# Notebook: a nanobody against a DUF302 protein from *Desulfovibrio vulgaris*

The target was a DUF302 domain-containing protein from the bacterium *Desulfovibrio vulgaris*; the sequence used may be one domain of it. The binder was a nanobody, a single antibody domain that grips mainly through three loops, CDR1, CDR2 and CDR3. Residues are numbered sequentially along each chain, not by an antibody scheme.

Target sequence: MNAPSPVHHCNAPAEVVWQRVLSMLETLGATVFCTVDHAANASKAGMELPFCRVAIFGKAEVGTPLMQTAPDIALDLPLRCMVREDAGRTVFIHLSPERLAKEYGIPDDHPSLRMMQGALRKLTAAAQGHTA

Starting nanobody: QVQLVETGGGLVQAGGSLRLSCVASGGTSNIVYIGWFRQAPGKERDFVAGIEIEEGITYYQDSVKGRFTISRDNAKNTVYLQMNSLKPEDTAVYYCKAIYPLSPTSTRYGDVWGRGTLVTVSS

Predicted structure:
Amino acid sequence: MNAPSPVHHCNAPAEVVWQRVLSMLETLGATVFCTVDHAANASKAGMELPFCRVAIFGKAEVGTPLMQTAPDIALDLPLRCMVREDAGRTVFIHLSPERLAKEYGIPDDHPSLRMMQGALRKLTAAAQGHTA
Amino acid sequence: QVQLVETGGGLVQAGGSLRLSCVASGGTSNIVYIGWFRQAPGKERDFVAGIEIEEGITYYQDSVKGRFTISRDNAKNTVYLQMNSLKPEDTAVYYCKAIYPLSPTSTRYGDVWGRGTLVTVSS
């Protein structure tokens, strides 16, 4: 059960917010394992979705200690974040590391939990145009 | 209606340089973002580089970082892609894409693609 993430509203077009997120992932040294373009996939199937892209990203140095602590957390790793449109507005969403940790019994002081929290704060700021 | 025309493609040897131009016309003062994409035969269009027009913030795919530079000449409504140290894997049709608000106060955006320009890099 994935905990709902906070919804972060962004004052820029979804493509711009997406590029900001990808650029920050690079700055953080994270690997982007893949991206999913749900709107493009819907279009190929003859259906419509507003802009919706997911990045699946991580660092082995962060994720491996979590899986050593709680092996089943691997089902919900690596991390995911999403940029989508909602009624003409751009929205950035990511998993809640606190809720993920609670679900799998990760201690509050686990170093990887703090690293995820820091990375997600930087990603959110970048998505909102605070890249300085 | 925004329209885009790419120019500057051609044949070049590996290690060479090309400069692509994306000339925008028709309501261009509202463009907020221009991106370059490329499509190799049998592949999907891939992002190459992009620029936020007002703030000048630039973005690059990892494989072109340090070799390609995106820039804009506001007076000519033109965005350039300077491509240096070209490699055979850079061979593709290059497209530009513009993003613009649908009205001056709109939070909804439209996009438009150019027709593309072919870049061939021989080994």

The site centered on a target helix carrying Glu15, Val16, Gln19, Arg20, Ser23 and Glu26, with the loop just before it (Asn11 to Pro13). Lys44, on another helix, and the stretch around Gly88 completed it. The surface thus mixed small greasy patches with charges of both signs.

In the starting design, the binder's CDR1 placed Val32 against target Pro13 and Tyr33 against Glu15 and Val16. From CDR2, Glu52 paired with Arg20 and Tyr59 lay over Gln19, Arg20 and Ser23. CDR3 supplied Ile99, Thr107 and Tyr109. Framework residues helped too: Phe47 met Gln19, Glu44 paired with Lys44, and Lys65 paired with Glu26.

Structures and outcomes alike are a prediction model's reading of the interface, not laboratory measurements. Each variant was compared with the incumbent, the best design so far, and replaced it only if it ranked higher.

## 1. Y109L

Tyr109 sat in the binder's CDR3, with its ring against target Pro13. The replacement put leucine there, still greasy but smaller and without a ring.

Predicted affinity was much lower, and the starting design remained the incumbent. The model no longer settled on a clear placement, so no new contacts could be read. A likely reason is the loss of the flat aromatic surface that had covered the proline.

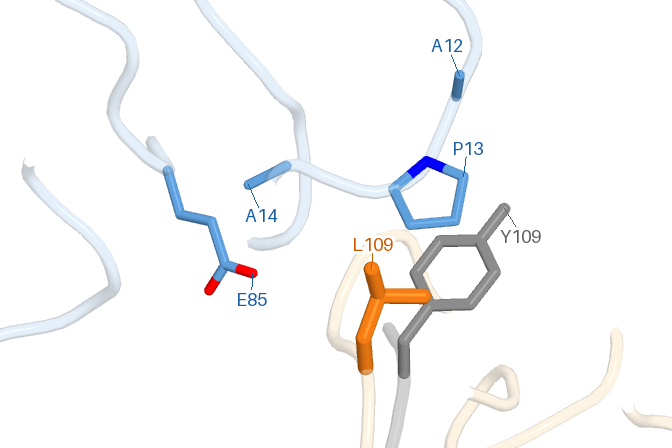
Y109L laid onto the earlier design's pose, with the old side chain in gray, the new one in orange and target residues Ala12, Pro13, Ala14 and Glu85 in blue. In every panel, a dashed line is a polar contact in that particular model; the description keeps to bonds found in a majority of the models.

## 2. E52R

Glu52, in CDR2, touched target Val16 and formed a salt bridge with target Arg20. The replacement swapped this acid for arginine, reversing the charge.

The variant was predicted to bind far more weakly, and the incumbent stood. Its pose was too uncertain to yield contacts. The probable cause is charge: a favorable pairing with Arg20 would have become a meeting of two positive groups.

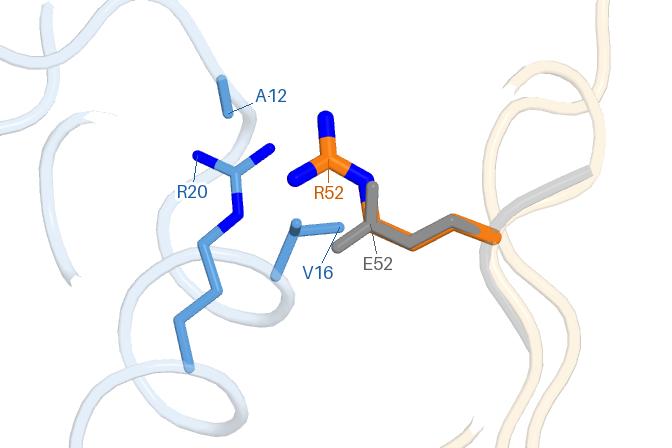
E52R laid onto the earlier design's pose, with target residues Ala12, Val16 and Arg20.

## 3. Y59M

Tyr59, also in CDR2, lay across target residues Gln19, Arg20 and Ser23. Methionine took its place: flexible and greasy, but not aromatic.

By the model, this variant was much less likely to bind, and it was not carried forward. No dependable arrangement emerged at position 59. The broad tyrosine ring probably suited this mixed patch better than a slim, flexible chain.

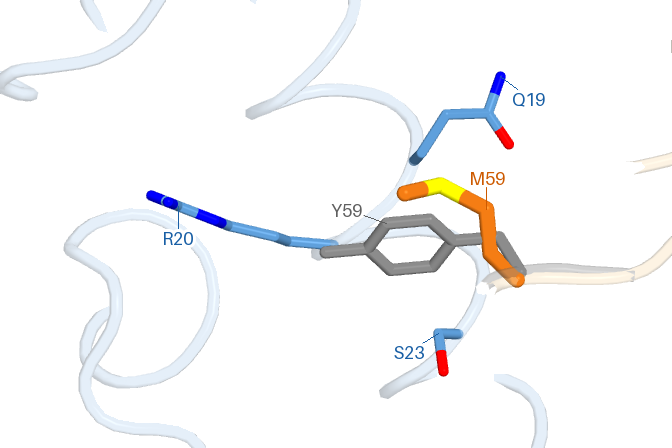
Y59M laid onto the earlier design's pose, with target residues Gln19, Arg20 and Ser23.

## 4. I99D

Ile99, in CDR3, rested on target Pro13 and Glu15. The replacement introduced aspartate, exchanging a greasy side chain for a shorter, negatively charged one.

This replacement was predicted to boost binding, and the variant became the incumbent. Asp99 kept its contact with Pro13 but no longer touched Glu15. Elsewhere, the binder's Phe37 now met Glu15, Glu44 lay against Lys44, and Thr107 reached Asn11 while giving up its hydrogen bond to the Gly88 backbone. Losing contact with Glu15 may have spared the new acid some repulsion, but that alone does not explain a gain.

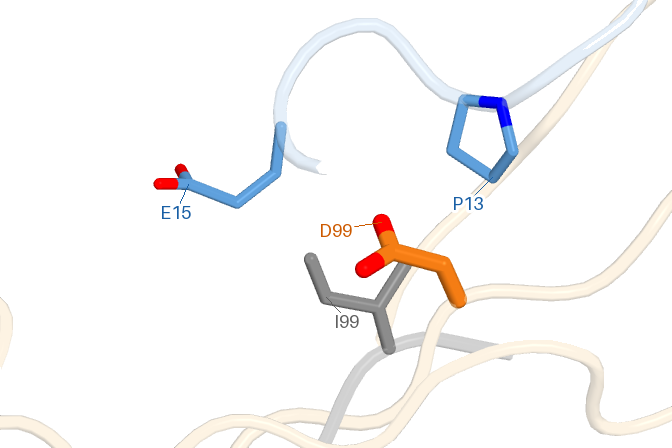
Close-up of I99D, with target residues Pro13 and Glu15.

## 5. T107N

In the new incumbent, Thr107 of CDR3 touched target Asn11 and hydrogen-bonded to target Arg89. The replacement was asparagine, slightly larger and with an amide in place of the hydroxyl.

Predicted affinity was higher again, so T107N was carried forward alongside I99D. Asn107 stayed against Asn11 and now hydrogen-bonded to it, while the bond to Arg89 was gone. Two amide side chains can pair well, which may have contributed.

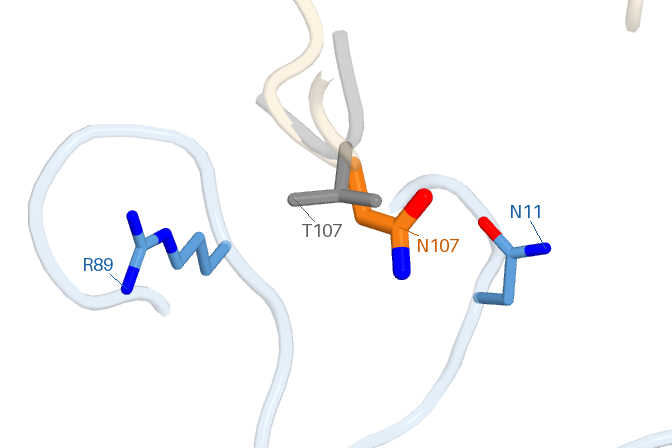
Close-up of T107N, with target residues Asn11 and Arg89.

## 6. Y109I

By this stage Tyr109 was more deeply engaged. It covered target residues Asn11, Ala12 and Pro13, its side chain hydrogen-bonded to Asn11, and its backbone bonded to that of Gly88. The replacement was isoleucine, a branched, greasy residue with no ring or hydroxyl.

The outcome was a large drop in predicted affinity, leaving the incumbent in place. No trustworthy pose was returned. As with leucine at this position, greasiness without an aromatic ring seems not to have been enough.

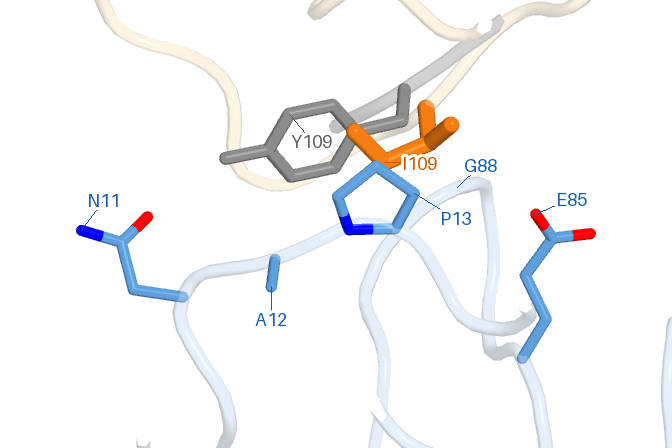
Y109I laid onto the earlier design's pose, with target residues Asn11, Ala12, Pro13, Glu85 and Gly88.

## 7. Y109F

The same Tyr109 was next exchanged for phenylalanine. This kept the ring and removed only the hydroxyl, and with it the means for the side chain to hydrogen-bond to target Asn11.

Predicted affinity was essentially unchanged, and the incumbent was retained. Phe109 still covered Asn11, Ala12 and Pro13, and its backbone bond to Gly88 persisted. Nearby, Asn107 lost its hydrogen bond to Asn11 and leaned on Arg89 instead; the binder's Asp62 also no longer sat close to the like-charged Glu26. The ring, more than the hydroxyl, appears to be what mattered at position 109.

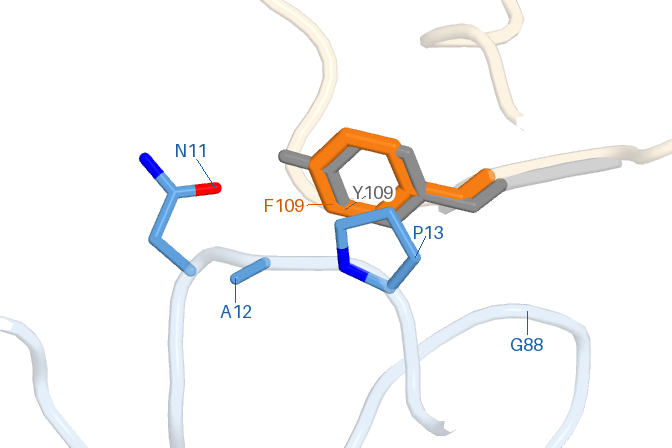
Close-up of Y109F, with target residues Asn11, Ala12, Pro13 and Gly88.

## 8. E52Y

Glu52 still touched Val16 and paired with Arg20 in the incumbent. Here it became tyrosine, a large aromatic residue with no negative charge.

The model rated this variant far less likely to bind, so Glu52 stayed. The interface could not be placed with any certainty. A ring might have covered Val16, but it could not replace the salt bridge to Arg20, which is the likeliest shortcoming.

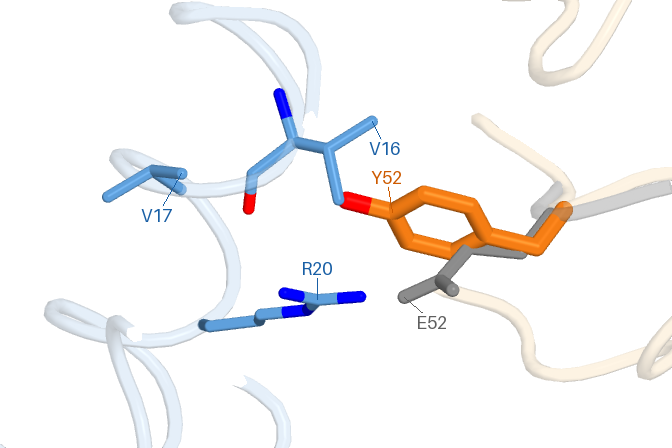
E52Y laid onto the earlier design's pose, with target residues Val16, Val17 and Arg20.

## 9. V32T

Val32, in CDR1, nestled against target Pro13. Threonine is nearly the same size and shape, but carries a hydroxyl where valine has a methyl group.

For so modest a replacement the effect was large: predicted binding was much weaker, and the incumbent held. No reliable set of contacts was left to compare. The added polarity facing a greasy proline is a plausible reason, though the size of the drop is hard to account for by that alone.

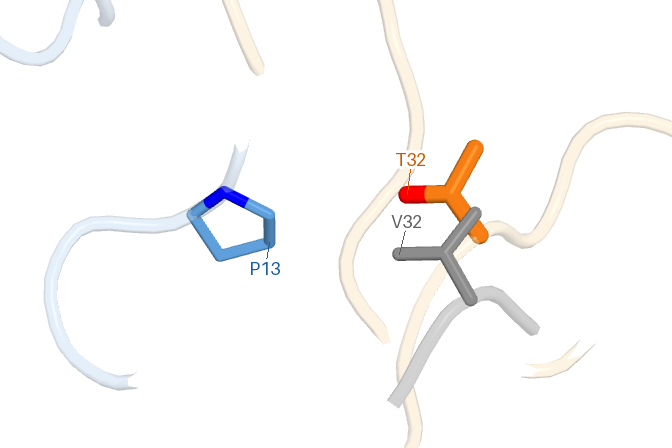
Close-up of V32T, with target residue Pro13.

## 10. Y59E

Tyr59 still spread over Gln19, Arg20 and Ser23. Glutamate replaced it, giving up the ring for a negative charge that could, in principle, attract Arg20.

The replacement was predicted to diminish binding severely, and it was set aside. Once more the model offered no settled pose. Any attraction to Arg20 evidently did not make up for the lost aromatic surface, which methionine had also failed to replace.

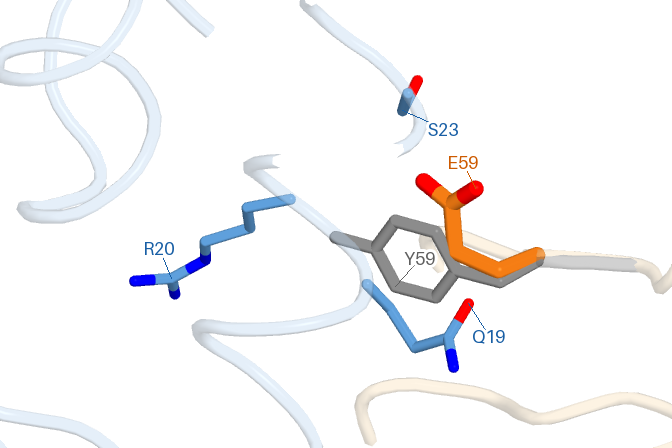
Y59E laid onto the earlier design's pose, with target residues Gln19, Arg20 and Ser23.

## 11. R108H

Arg108, in CDR3, reached across target residues Ala87, Gly88 and Arg89, despite lying close to the like charge of Arg89. Histidine is shorter and usually carries little charge at neutral pH, so it would ease that repulsion.

Even so, predicted affinity was far lower, and Arg108 was kept. His108 touched only Gly88, while Asn107 shifted onto Arg89. The shorter side chain probably gave up too much reach, and relief from the like charge did not compensate.

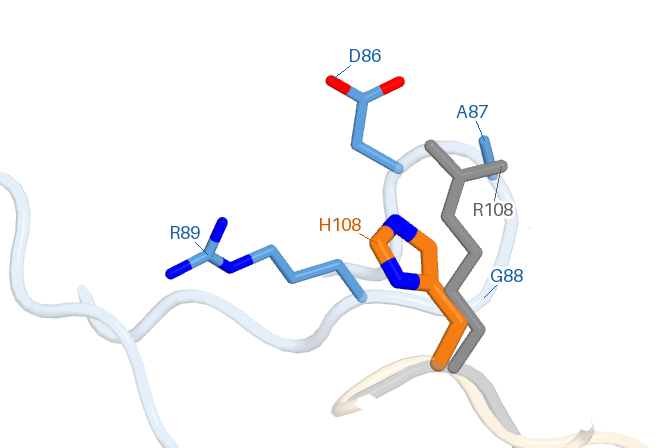
Close-up of R108H, with target residues Asp86, Ala87, Gly88 and Arg89.

## 12. Y33K

Tyr33, in CDR1, covered target Glu15 and Val16. Lysine offered a positive charge that might pair with Glu15, at the cost of the aromatic ring.

The variant was predicted to bind much more weakly than the incumbent, which was unchanged. Its binding arrangement was left unresolved. The likely loss was the ring's contact with Val16, a greasy neighbor poorly suited to a charged group.

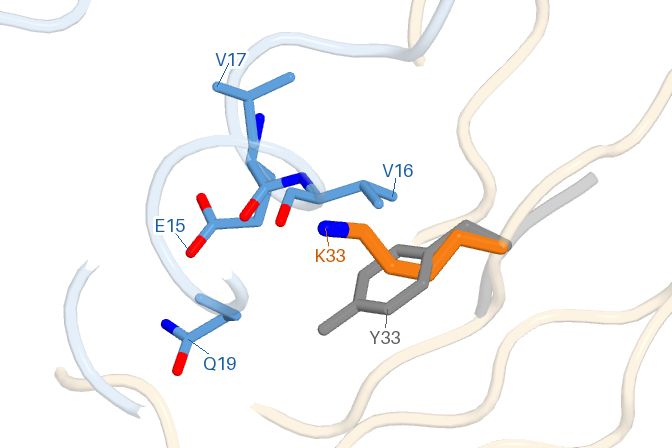
Y33K laid onto the earlier design's pose, with target residues Glu15, Val16, Val17 and Gln19.

## 13. R108W

Arg108 was varied again, still spanning Ala87, Gly88 and Arg89. Tryptophan brought a large, rigid aromatic group and removed the positive charge.

Binding was again much less likely, by the model, and the arginine remained. No pose was firm enough to interpret. Together with the histidine result, this suggests that the position favors a long, flexible side chain over a ring, large or small.

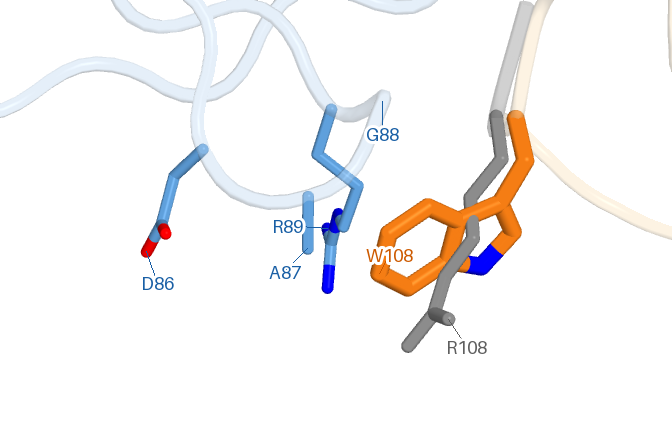
Close-up of R108W, with target residues Asp86, Ala87, Gly88 and Arg89.

## 14. P101R

Pro101 lay in CDR3 but made no steady contact with the target. The replacement exchanged this rigid residue for arginine, which is long, flexible and positively charged.

The model predicted tighter binding, and P101R joined I99D and T107N in the incumbent. Yet Arg101 made no steady contact either, and Asn107 lost its hydrogen bond to Asn11. The contacts therefore do not explain the gain; an effect on the loop's shape is possible but unproven.

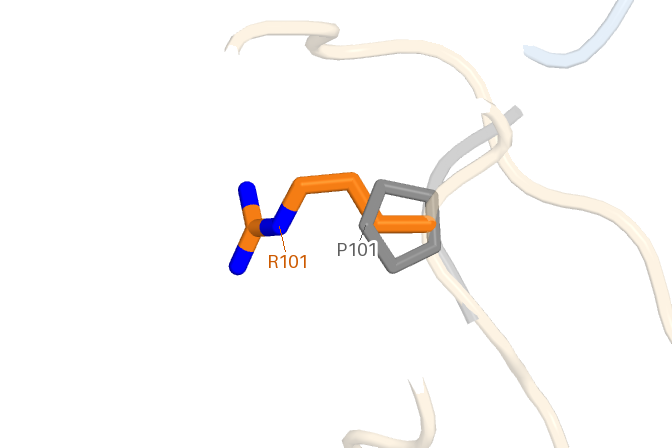
Close-up of P101R, with no target residue close enough to be drawn.

## 15. Y109Q

In the updated incumbent, Tyr109 covered Asn11, Ala12 and Pro13, and its side chain hydrogen-bonded to the backbone of Asn11 and Ala12. Its own backbone still bonded to that of Gly88. Glutamine could still form hydrogen bonds, but had no ring.

Predicted affinity fell sharply, and Tyr109 was retained. The model did not commit to a pose. Hydrogen-bonding ability alone seems a poor substitute for the ring, in keeping with the phenylalanine result.

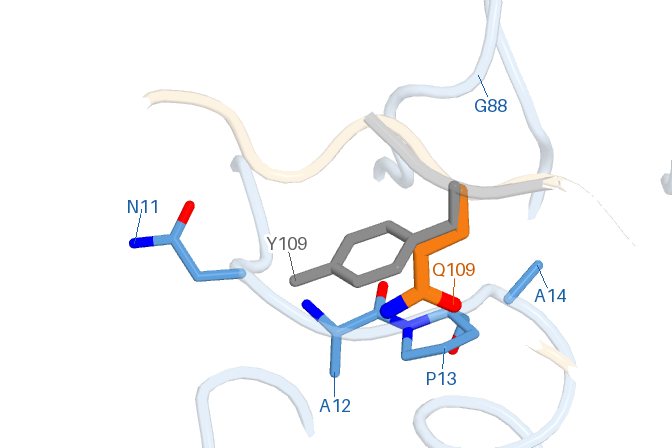
Y109Q laid onto the earlier design's pose, with target residues Asn11, Ala12, Pro13, Ala14 and Gly88.

## 16. E52K

Glu52 continued to touch Val16 and pair with Arg20. Lysine replaced it, once more putting a positive charge opposite the target's arginine.

The replacement was predicted to weaken binding greatly, and the incumbent was left as it was. No contacts could be assigned with confidence. Repulsion from Arg20 is the simplest explanation, consistent with the earlier arginine variant.

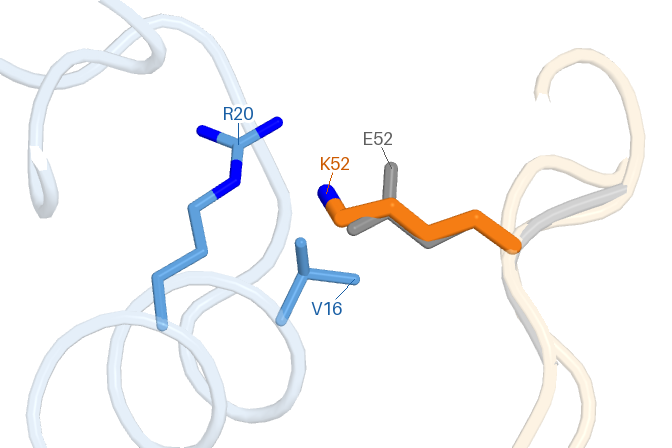
E52K laid onto the earlier design's pose, with target residues Val16 and Arg20.

## The final design

The best design overall was the P101R variant, which carried I99D, T107N and P101R. Its predicted affinity was much higher than that of the starting nanobody, and the model was confident of its interface.

Final nanobody: QVQLVETGGGLVQAGGSLRLSCVASGGTSNIVYIGWFRQAPGKERDFVAGIEIEEGITYYQDSVKGRFTISRDNAKNTVYLQMNSLKPEDTAVYYCKADYRLSPTSNRYGDVWGRGTLVTVSS

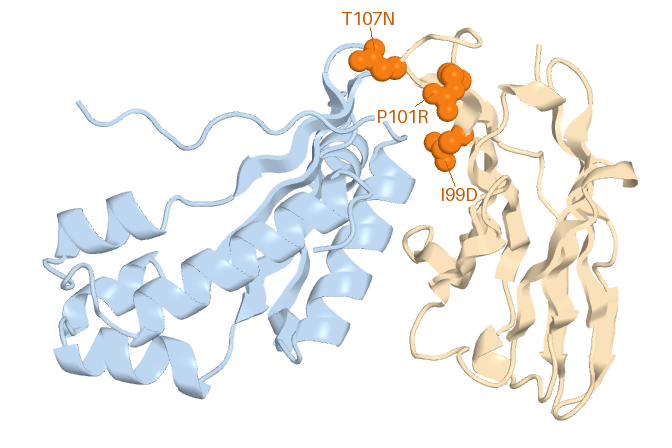
The whole final complex, with the target in pale blue, the binder in pale orange and the side chains that differ from the start as orange spheres.

## What this target wants from a binder

The predictions favor aromatic side chains at three binder positions. At 109, a ring should cover Asn11, Ala12 and Pro13; tyrosine and phenylalanine ranked alike, whereas leucine, isoleucine and glutamine fell far behind. Tyr59 suits the patch around Gln19, where neither methionine nor glutamate sufficed. Tyr33 belongs over Glu15 and Val16, though only lysine was tested against it.

Charge matters most clearly at position 52. An acid there can pair with target Arg20, and arginine, lysine and tyrosine all ranked far lower. At 108, the long arginine was favored over histidine and tryptophan despite the nearby Arg89. Val32 should stay greasy against Pro13, on the evidence of a single threonine variant.

Asp99, Asn107 and Arg101 each improved the prediction when introduced, but their contacts give only partial reasons, or none for Arg101. Asn107's hydrogen bond to Asn11 looks dispensable, since it disappeared in variants that ranked level or higher. The framework pairings of Glu44 with Lys44 and Lys65 with Glu26 were present in the final model but never varied, so their importance remains open.

The predictions advise against placing positive charge opposite Arg20, trading the key rings for flexible or merely greasy chains, or adding polarity against Pro13 at position 32.